The target is a MarR family transcriptional regulator from Acidobacteriaceae.

Target sequence: MEIIVPSAKHIPELESHLGYWLRRVSNAVSGGFSRALHDKQTSVAEWALLRELHKRGKATSGELAAKMGLTRGAVSKIVDKLKAKGWVQAEGKEGDSRFRVLSLTRAGSRSLPVLAKIADRNDESFFECLSESERSIFRELLVKIAEHNRIHDVPTD

Starting minibinder sequence: SERRRRIAARLRAKVEKMKGYVAESPYREELAYEMEKAEFAVENIEGAVDDPDFPEEQFERTVENLIDSLLNMALFTGTPEEREEHRREILS

Predicted starting complex, target first:
Amino acid sequence: MEIIVPSAKHIPELESHLGYWLRRVSNAVSGGFSRALHDKQTSVAEWALLRELHKRGKATSGELAAKMGLTRGAVSKIVDKLKAKGWVQAEGKEGDSRFRVLSLTRAGSRSLPVLAKIADRNDESFFECLSESERSIFRELLVKIAEHNRIHDVPTD
Amino acid sequence: SERRRRIAARLRAKVEKMKGYVAESPYREELAYEMEKAEFAVENIEGAVDDPDFPEEQFERTVENLIDSLLNMALFTGTPEEREEHRREILS
């Protein structure tokens, strides 16, 4: 939301807002993750589909499309790339995609902990400048702000 | 549908413009993930134009998420005056 400052014809510097710095840090963390995935020849979309398929064990393209909020064409493109890597396999006749069931290959299953560790290492790297106590306080402050502004979190029970 | 086609075309144009702004931004590396998400989102929106089984609620959510992504990136493109113009372009 743009705010007009009545005392000067200047717009306040963005750097004076905590939100600016939260976005800078969030963008940097996410950018680092995306770059690290691409170094492993993997897109964020491919990572997301691998995780969903791991969670489900097996799924049709239609089930993945519905769960992930994607079109069938979008899922098909991701699946084709993952099949080319040898990470995803399909069971059923090649020409009849309606009943083909997708699952991870052994190679696909082995790739997941590697990619997950990239995410962990990326997060650790960006926040290693904070002590354990500083990280605890930071988390508490973020949660406090989220609750005040009614940003819904995962249920605590 | 014709509504979805019109929306998809307008959003594609905004994404292509943002690509240009991001490429010239000193923050381009920080914005890489958000730019990738925006490109994927507009591709998904374009795919939905001819997919009658893609739910309308999901289409609207995808559009909203893309707009939010573009607004996030706009804060880090150009001069302070240009950032406000970029924001207005996205919301128009």

All structures and outcomes here are computed predictions, not experimental measurements.

Problem: Binder Y33, on helix 2, rests against target S30, S34 and V44, and binder L75, on helix 3, against target R23. How is Y33M/L75D predicted to fare against the starting design, our baseline?

Solution: About equally, so the baseline stays. M33 keeps those neighbours and adds target F33, while D75 forms a salt bridge with R23 and touches target L14. Either both replacements are tolerated or their effects cancel.

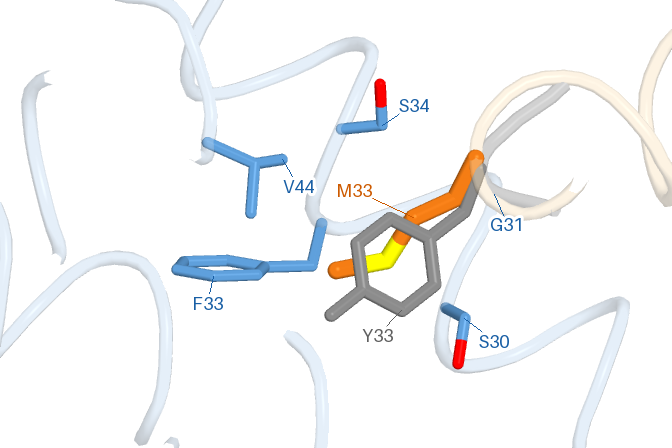
Y33M beside target S30, F33, S34 and V44, with the old side chain gray, the new one orange and target residues blue. Throughout, dashed lines are the polar contacts of just the one model drawn; the text follows the consensus of the predictions, so the two can differ.

Problem: Binder E36, on helix 2, hydrogen-bonds to target S34, H38 and the V44 backbone. The binder's loop residue F54 lies against target G69, L70 and T71, while its R87 has no steady partner. What verdict do you expect for E36A/F54H/R87H?

Solution: Unfavourable; predicted binding goes down, and the baseline stays. A36 loses its contacts, H54 loses G69, and H87 remains unengaged. Alanine's inability to make glutamate's hydrogen bonds probably contributes.

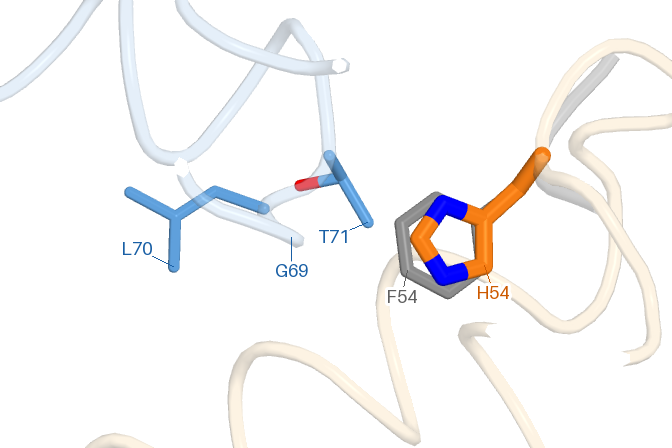
F54H beside target G69, L70 and T71.

Problem: Binder E30, on helix 2, forms a salt bridge with target R24 and touches target N27 and A28. Does E30R/R87G, which also alters the binder's unengaged R87, raise, lower or preserve predicted binding?

Solution: It lowers it sharply and is discarded. No reliable bound arrangement emerges. Arginine may repel R24, and glycine may loosen helix 4.

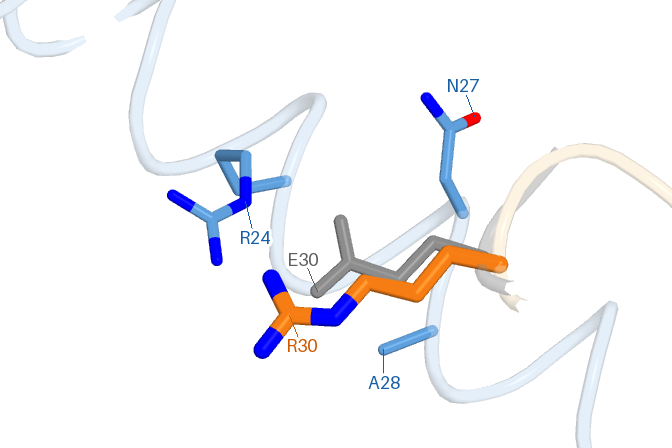
E30R overlaid on the baseline's pose, near target R24, N27 and A28.

Problem: Binder Y33 meets target S30, S34 and V44, and binder T62, on helix 3, grazes target G69. How does Y33M/T62V fare in prediction?

Solution: Worse, so the baseline stays. Both new residues keep the same neighbours, leaving the drop unexplained by contacts.

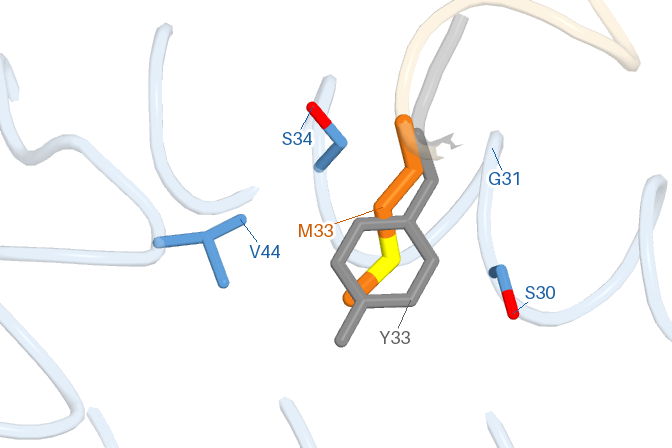
Y33M beside target S30, G31, S34 and V44.

Problem: On binder helix 2, E29 forms a salt bridge with target R35, and G47 hardly reaches target T71. What verdict would you give E29D/G47F?

Solution: Favourable; predicted binding goes up, and this mutant becomes the baseline. D29 gives up the bridge, but F47 spreads over target T71, G73, A74 and K77, and binder E43 gains a bridge to K77. The ring probably covers surface that glycine left bare, though the replacements are not tested separately.

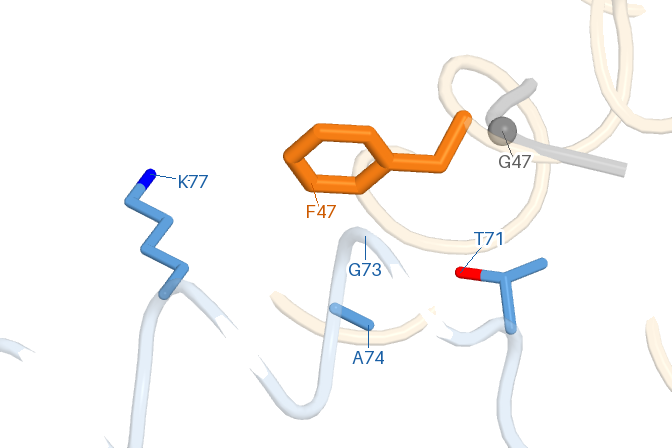
G47F beside target T71, G73, A74 and K77.

Problem: Binder E30 pairs with target R24, and binder E36 bonds to target S34, H38 and V44. Does E30K/E36V raise, lower or preserve predicted binding?

Solution: It lowers it greatly and is dropped. Neither new residue holds a contact, and the binder shifts. Lysine brings like charge toward R24, and valine's side chain cannot hydrogen-bond, so both may contribute.

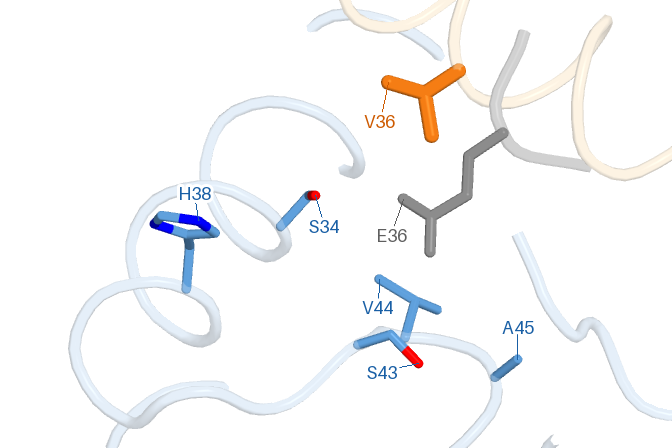
E36V near target S34, H38 and V44.

Problem: The binder's loop residue Y27 leans on target R24, and its Q58, on helix 3, on target G69. How do you expect Y27H/Q58R to fare?

Solution: Worse in prediction, so the baseline stays. Both contacts survive, and R58 even adds a hydrogen bond to the target's A66 backbone. The contacts do not account for the decline.

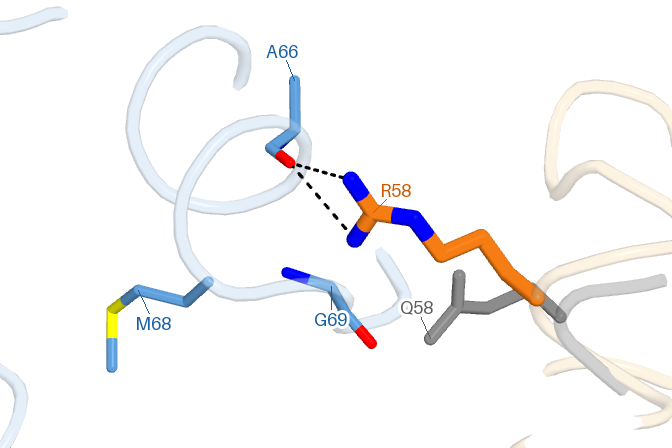
Q58R beside target A66, M68 and G69.

Problem: On binder helix 2, A32 brushes target S34, Y33 meets target S30, S34 and V44, and E34 has no steady partner. What is your verdict on A32T/Y33F/E34N?

Solution: Favourable; modelled binding goes up, and the baseline takes all three replacements. T32 settles against target S34 and R35, F33 keeps tyrosine's neighbours, and N34 hydrogen-bonds to target N27. Binder D29 also engages R35, and binder D53 touches target R72. A closer fit along the helix may explain the shared gain.

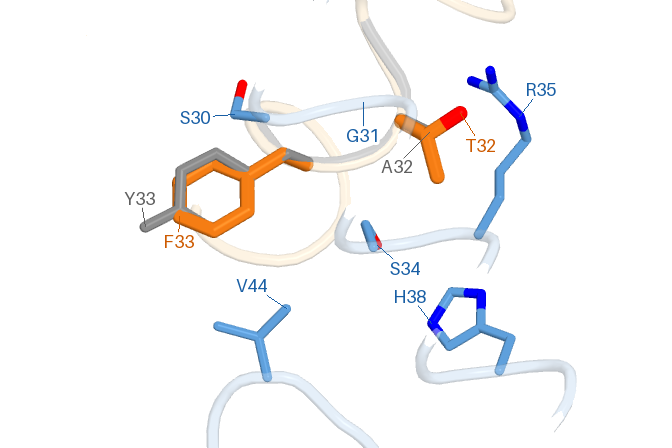
Y33F and A32T beside target S30, S34, R35 and V44.

Problem: Binder E30 still pairs with target R24, and binder E36 with target S34, H38 and V44. Does E30K/E36T raise, lower or preserve computed binding?

Solution: It lowers it steeply, so the baseline stays. Both positions disengage and the binder moves. Threonine is polar but probably too short to replace glutamate, and the charge reversal may again hurt.

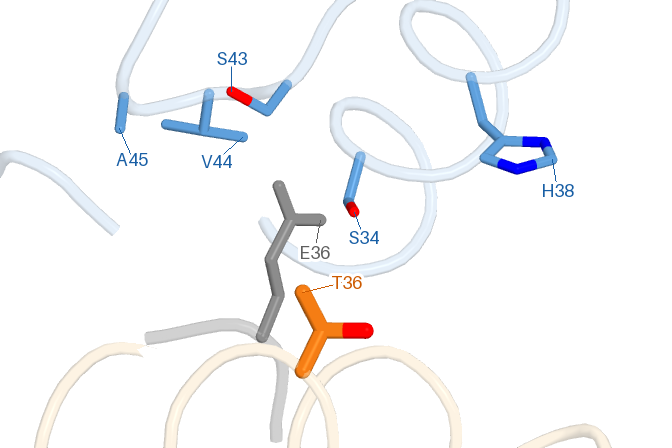
E36T near target S34, H38 and V44.

Problem: On binder helix 2, E43 forms a salt bridge with target K77, and A48 skims target T71. How is E43M/A48T predicted to fare?

Solution: About equally, and it is not carried forward. M43 lies against target A74 and K77, and T48 against T71, while binder D51 and D53 lose their bridges to target R72. Added packing may offset the lost charge pairs.

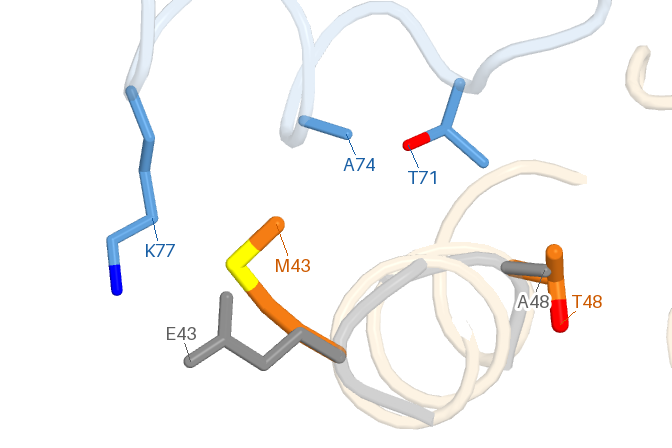
E43M and A48T beside target T71, A74 and K77.

Problem: Binder E30 pairs with target R24, binder A48 skims target T71, and binder F54 covers target G69 to T71. What verdict do you expect for E30R/A48P/F54M?

Solution: Strongly unfavourable; predicted binding plunges, and the baseline stays. The complex cannot be modelled with confidence. Repulsion from R24 is again plausible, but proline could also disrupt helix 2, and methionine removes a ring.

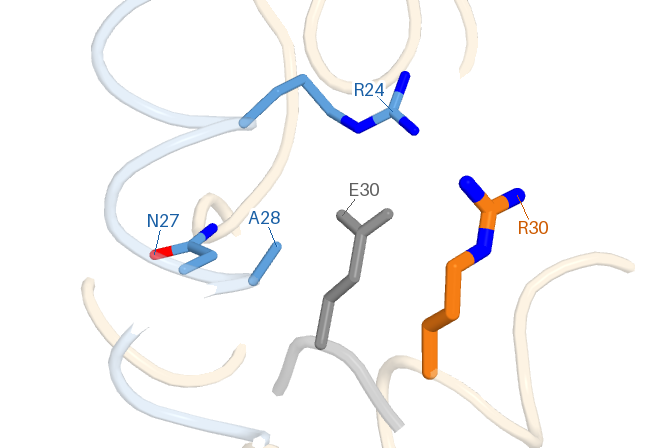
E30R superimposed on the baseline's pose, near target R24, N27 and A28.

Problem: The binder's loop residue D53 forms a salt bridge with target R72, and its L75 touches target R23. Does D53Y/L75D raise, lower or preserve predicted binding?

Solution: It preserves it, and the baseline stays. Y53 finds no lasting partner, while D75 bridges to R23. One charge pair may compensate for the other.

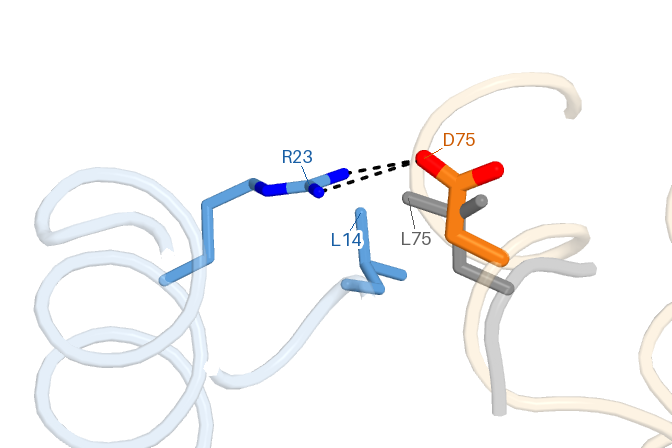
L75D beside target L14 and R23.

Problem: Binder N44, on helix 2, hydrogen-bonds to the side chain and backbone of target T71 and touches target L70 and A74. Binder L75 meets target R23. How does N44H/L75F fare in prediction?

Solution: Worse, so it is set aside. F75 also reaches target L14 and Y20, but H44 loses A74 and the bond to T71's side chain, and the binder's bridges to target R72 disappear. Histidine may fit this spot less well than asparagine.

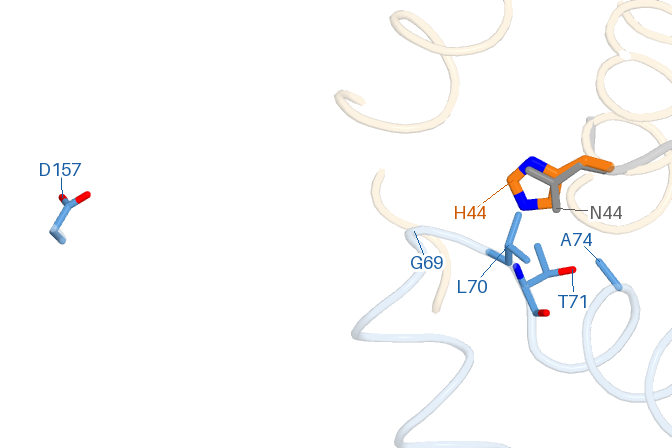
N44H beside target L70, T71 and A74.

Problem: Binder F33 meets target S30, S34 and V44, and binder F54 covers target G69 to T71. What verdict would you give F33Y/F54L?

Solution: Unfavourable; predicted binding goes down, and the baseline stays. Y33 keeps the same neighbours, whereas L54 only grazes T71. The lost ring is a likely cause, though tyrosine's hydroxyl may also matter.

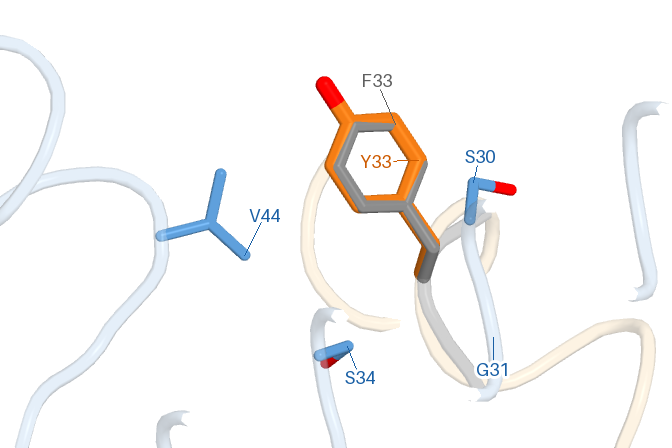
F33Y beside target S30, G31, S34 and V44.

Problem: On binder helix 2, K37 makes only glancing contact with target D157, and E39 has no steady partner. Does K37M/E39L raise, lower or preserve modelled binding?

Solution: It raises it, making this mutant the baseline. M37 nestles against target V44, and binder E43 now also packs against target K77. Uncharged methionine plausibly suits the nonpolar valine. L39 stays unengaged, so any benefit from it is probably indirect.

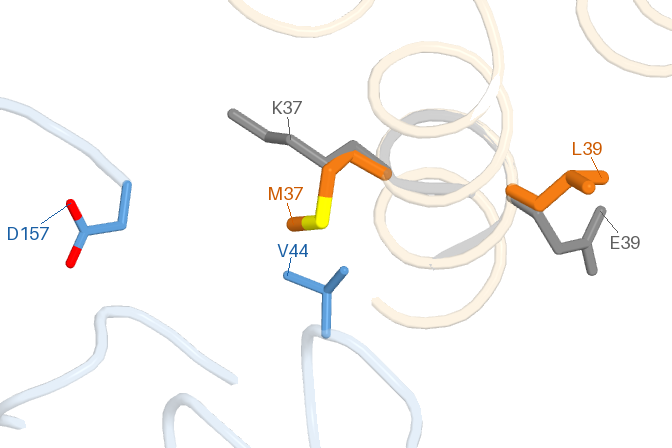
K37M and E39L, with target V44 and D157.

Problem: Binder N44 hydrogen-bonds to target T71, and binder F47 covers target T71, G73, A74 and K77. How is N44S/F47H predicted to fare?

Solution: Far worse, so the baseline stays. S44 loses the hydrogen bonds, and H47 no longer reaches A74 or K77. Both side chains are probably too small to fill this patch.

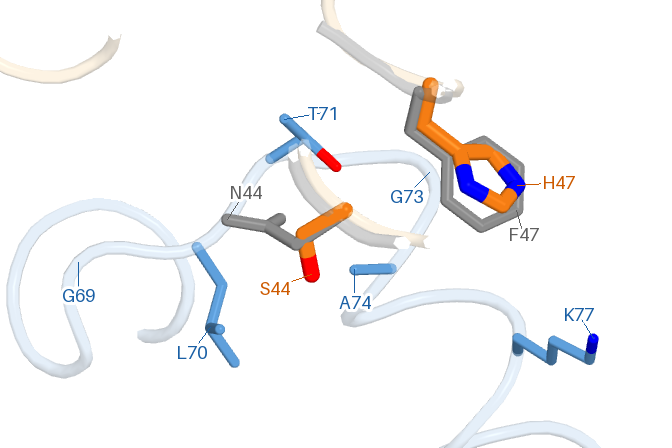
F47H and N44S beside target L70, T71, G73, A74 and K77.

Problem: Binder E36 hydrogen-bonds to target S34 and the V44 backbone, and binder L75 touches target R23. What is your verdict on E36V/L75V?

Solution: Strongly unfavourable; predicted binding falls a long way, and the baseline stays. V36 disengages and V75 scarcely reaches R23. Position 30 is unchanged here, which strengthens the inference that E36 matters in its own right, although the shorter residue at 75 may contribute.

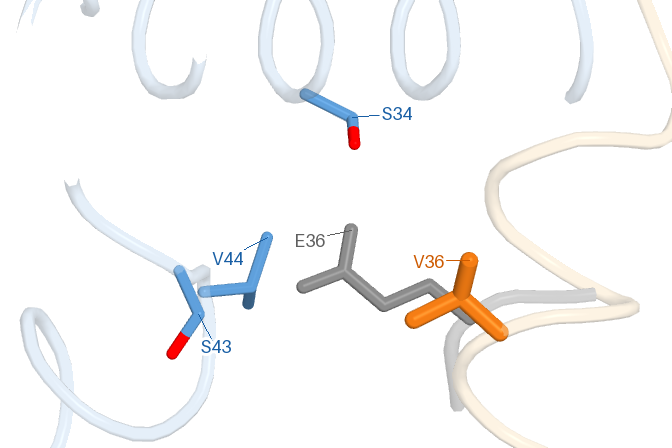
E36V near target S34, S43 and V44.

The best design overall carries E29D/A32T/Y33F/E34N/K37M/E39L/G47F. It is predicted to bind far better than the starting design, with a confidently modelled interface.

Final sequence: SERRRRIAARLRAKVEKMKGYVAESPYRDELTFNMEMALFAVENIEFAVDDPDFPEEQFERTVENLIDSLLNMALFTGTPEEREEHRREILS

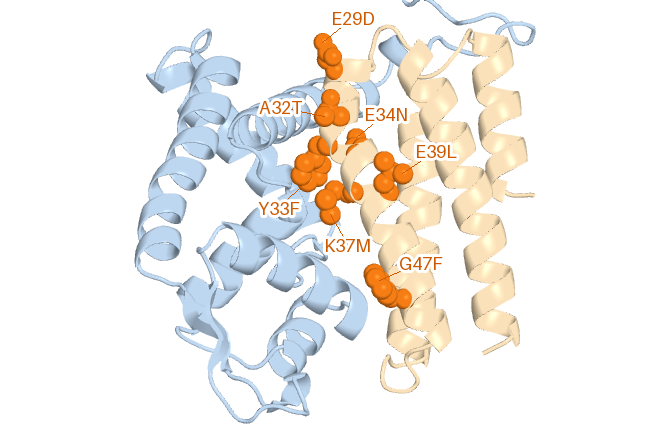
The final complex, with the target pale blue, the binder pale orange and side chains that differ from the start as orange spheres.

The predictions favour an interface carried mainly by binder helix 2, though replacements always come in groups, so individual roles are inferred. Its polar anchors are E30 opposite target R24, E36 reaching target S34 and the V44 backbone, and N44 bonding to target T71. Nonpolar side chains fill in around them: binder F33 and M37 against target V44, the never-varied F40 against target A45, L70 and I78, F47 across target T71 to K77, and the loop's F54 on target L70 and T71. Small polar residues at binder 32 and 34 suit target R35 and N27.

Binder positions 43, 53 and 75 look more forgiving, and 75 accepts leucine or aspartate beside target R23. The predictions argue against positive charge at binder 30, short side chains at 36, and giving up N44, F47 or F54.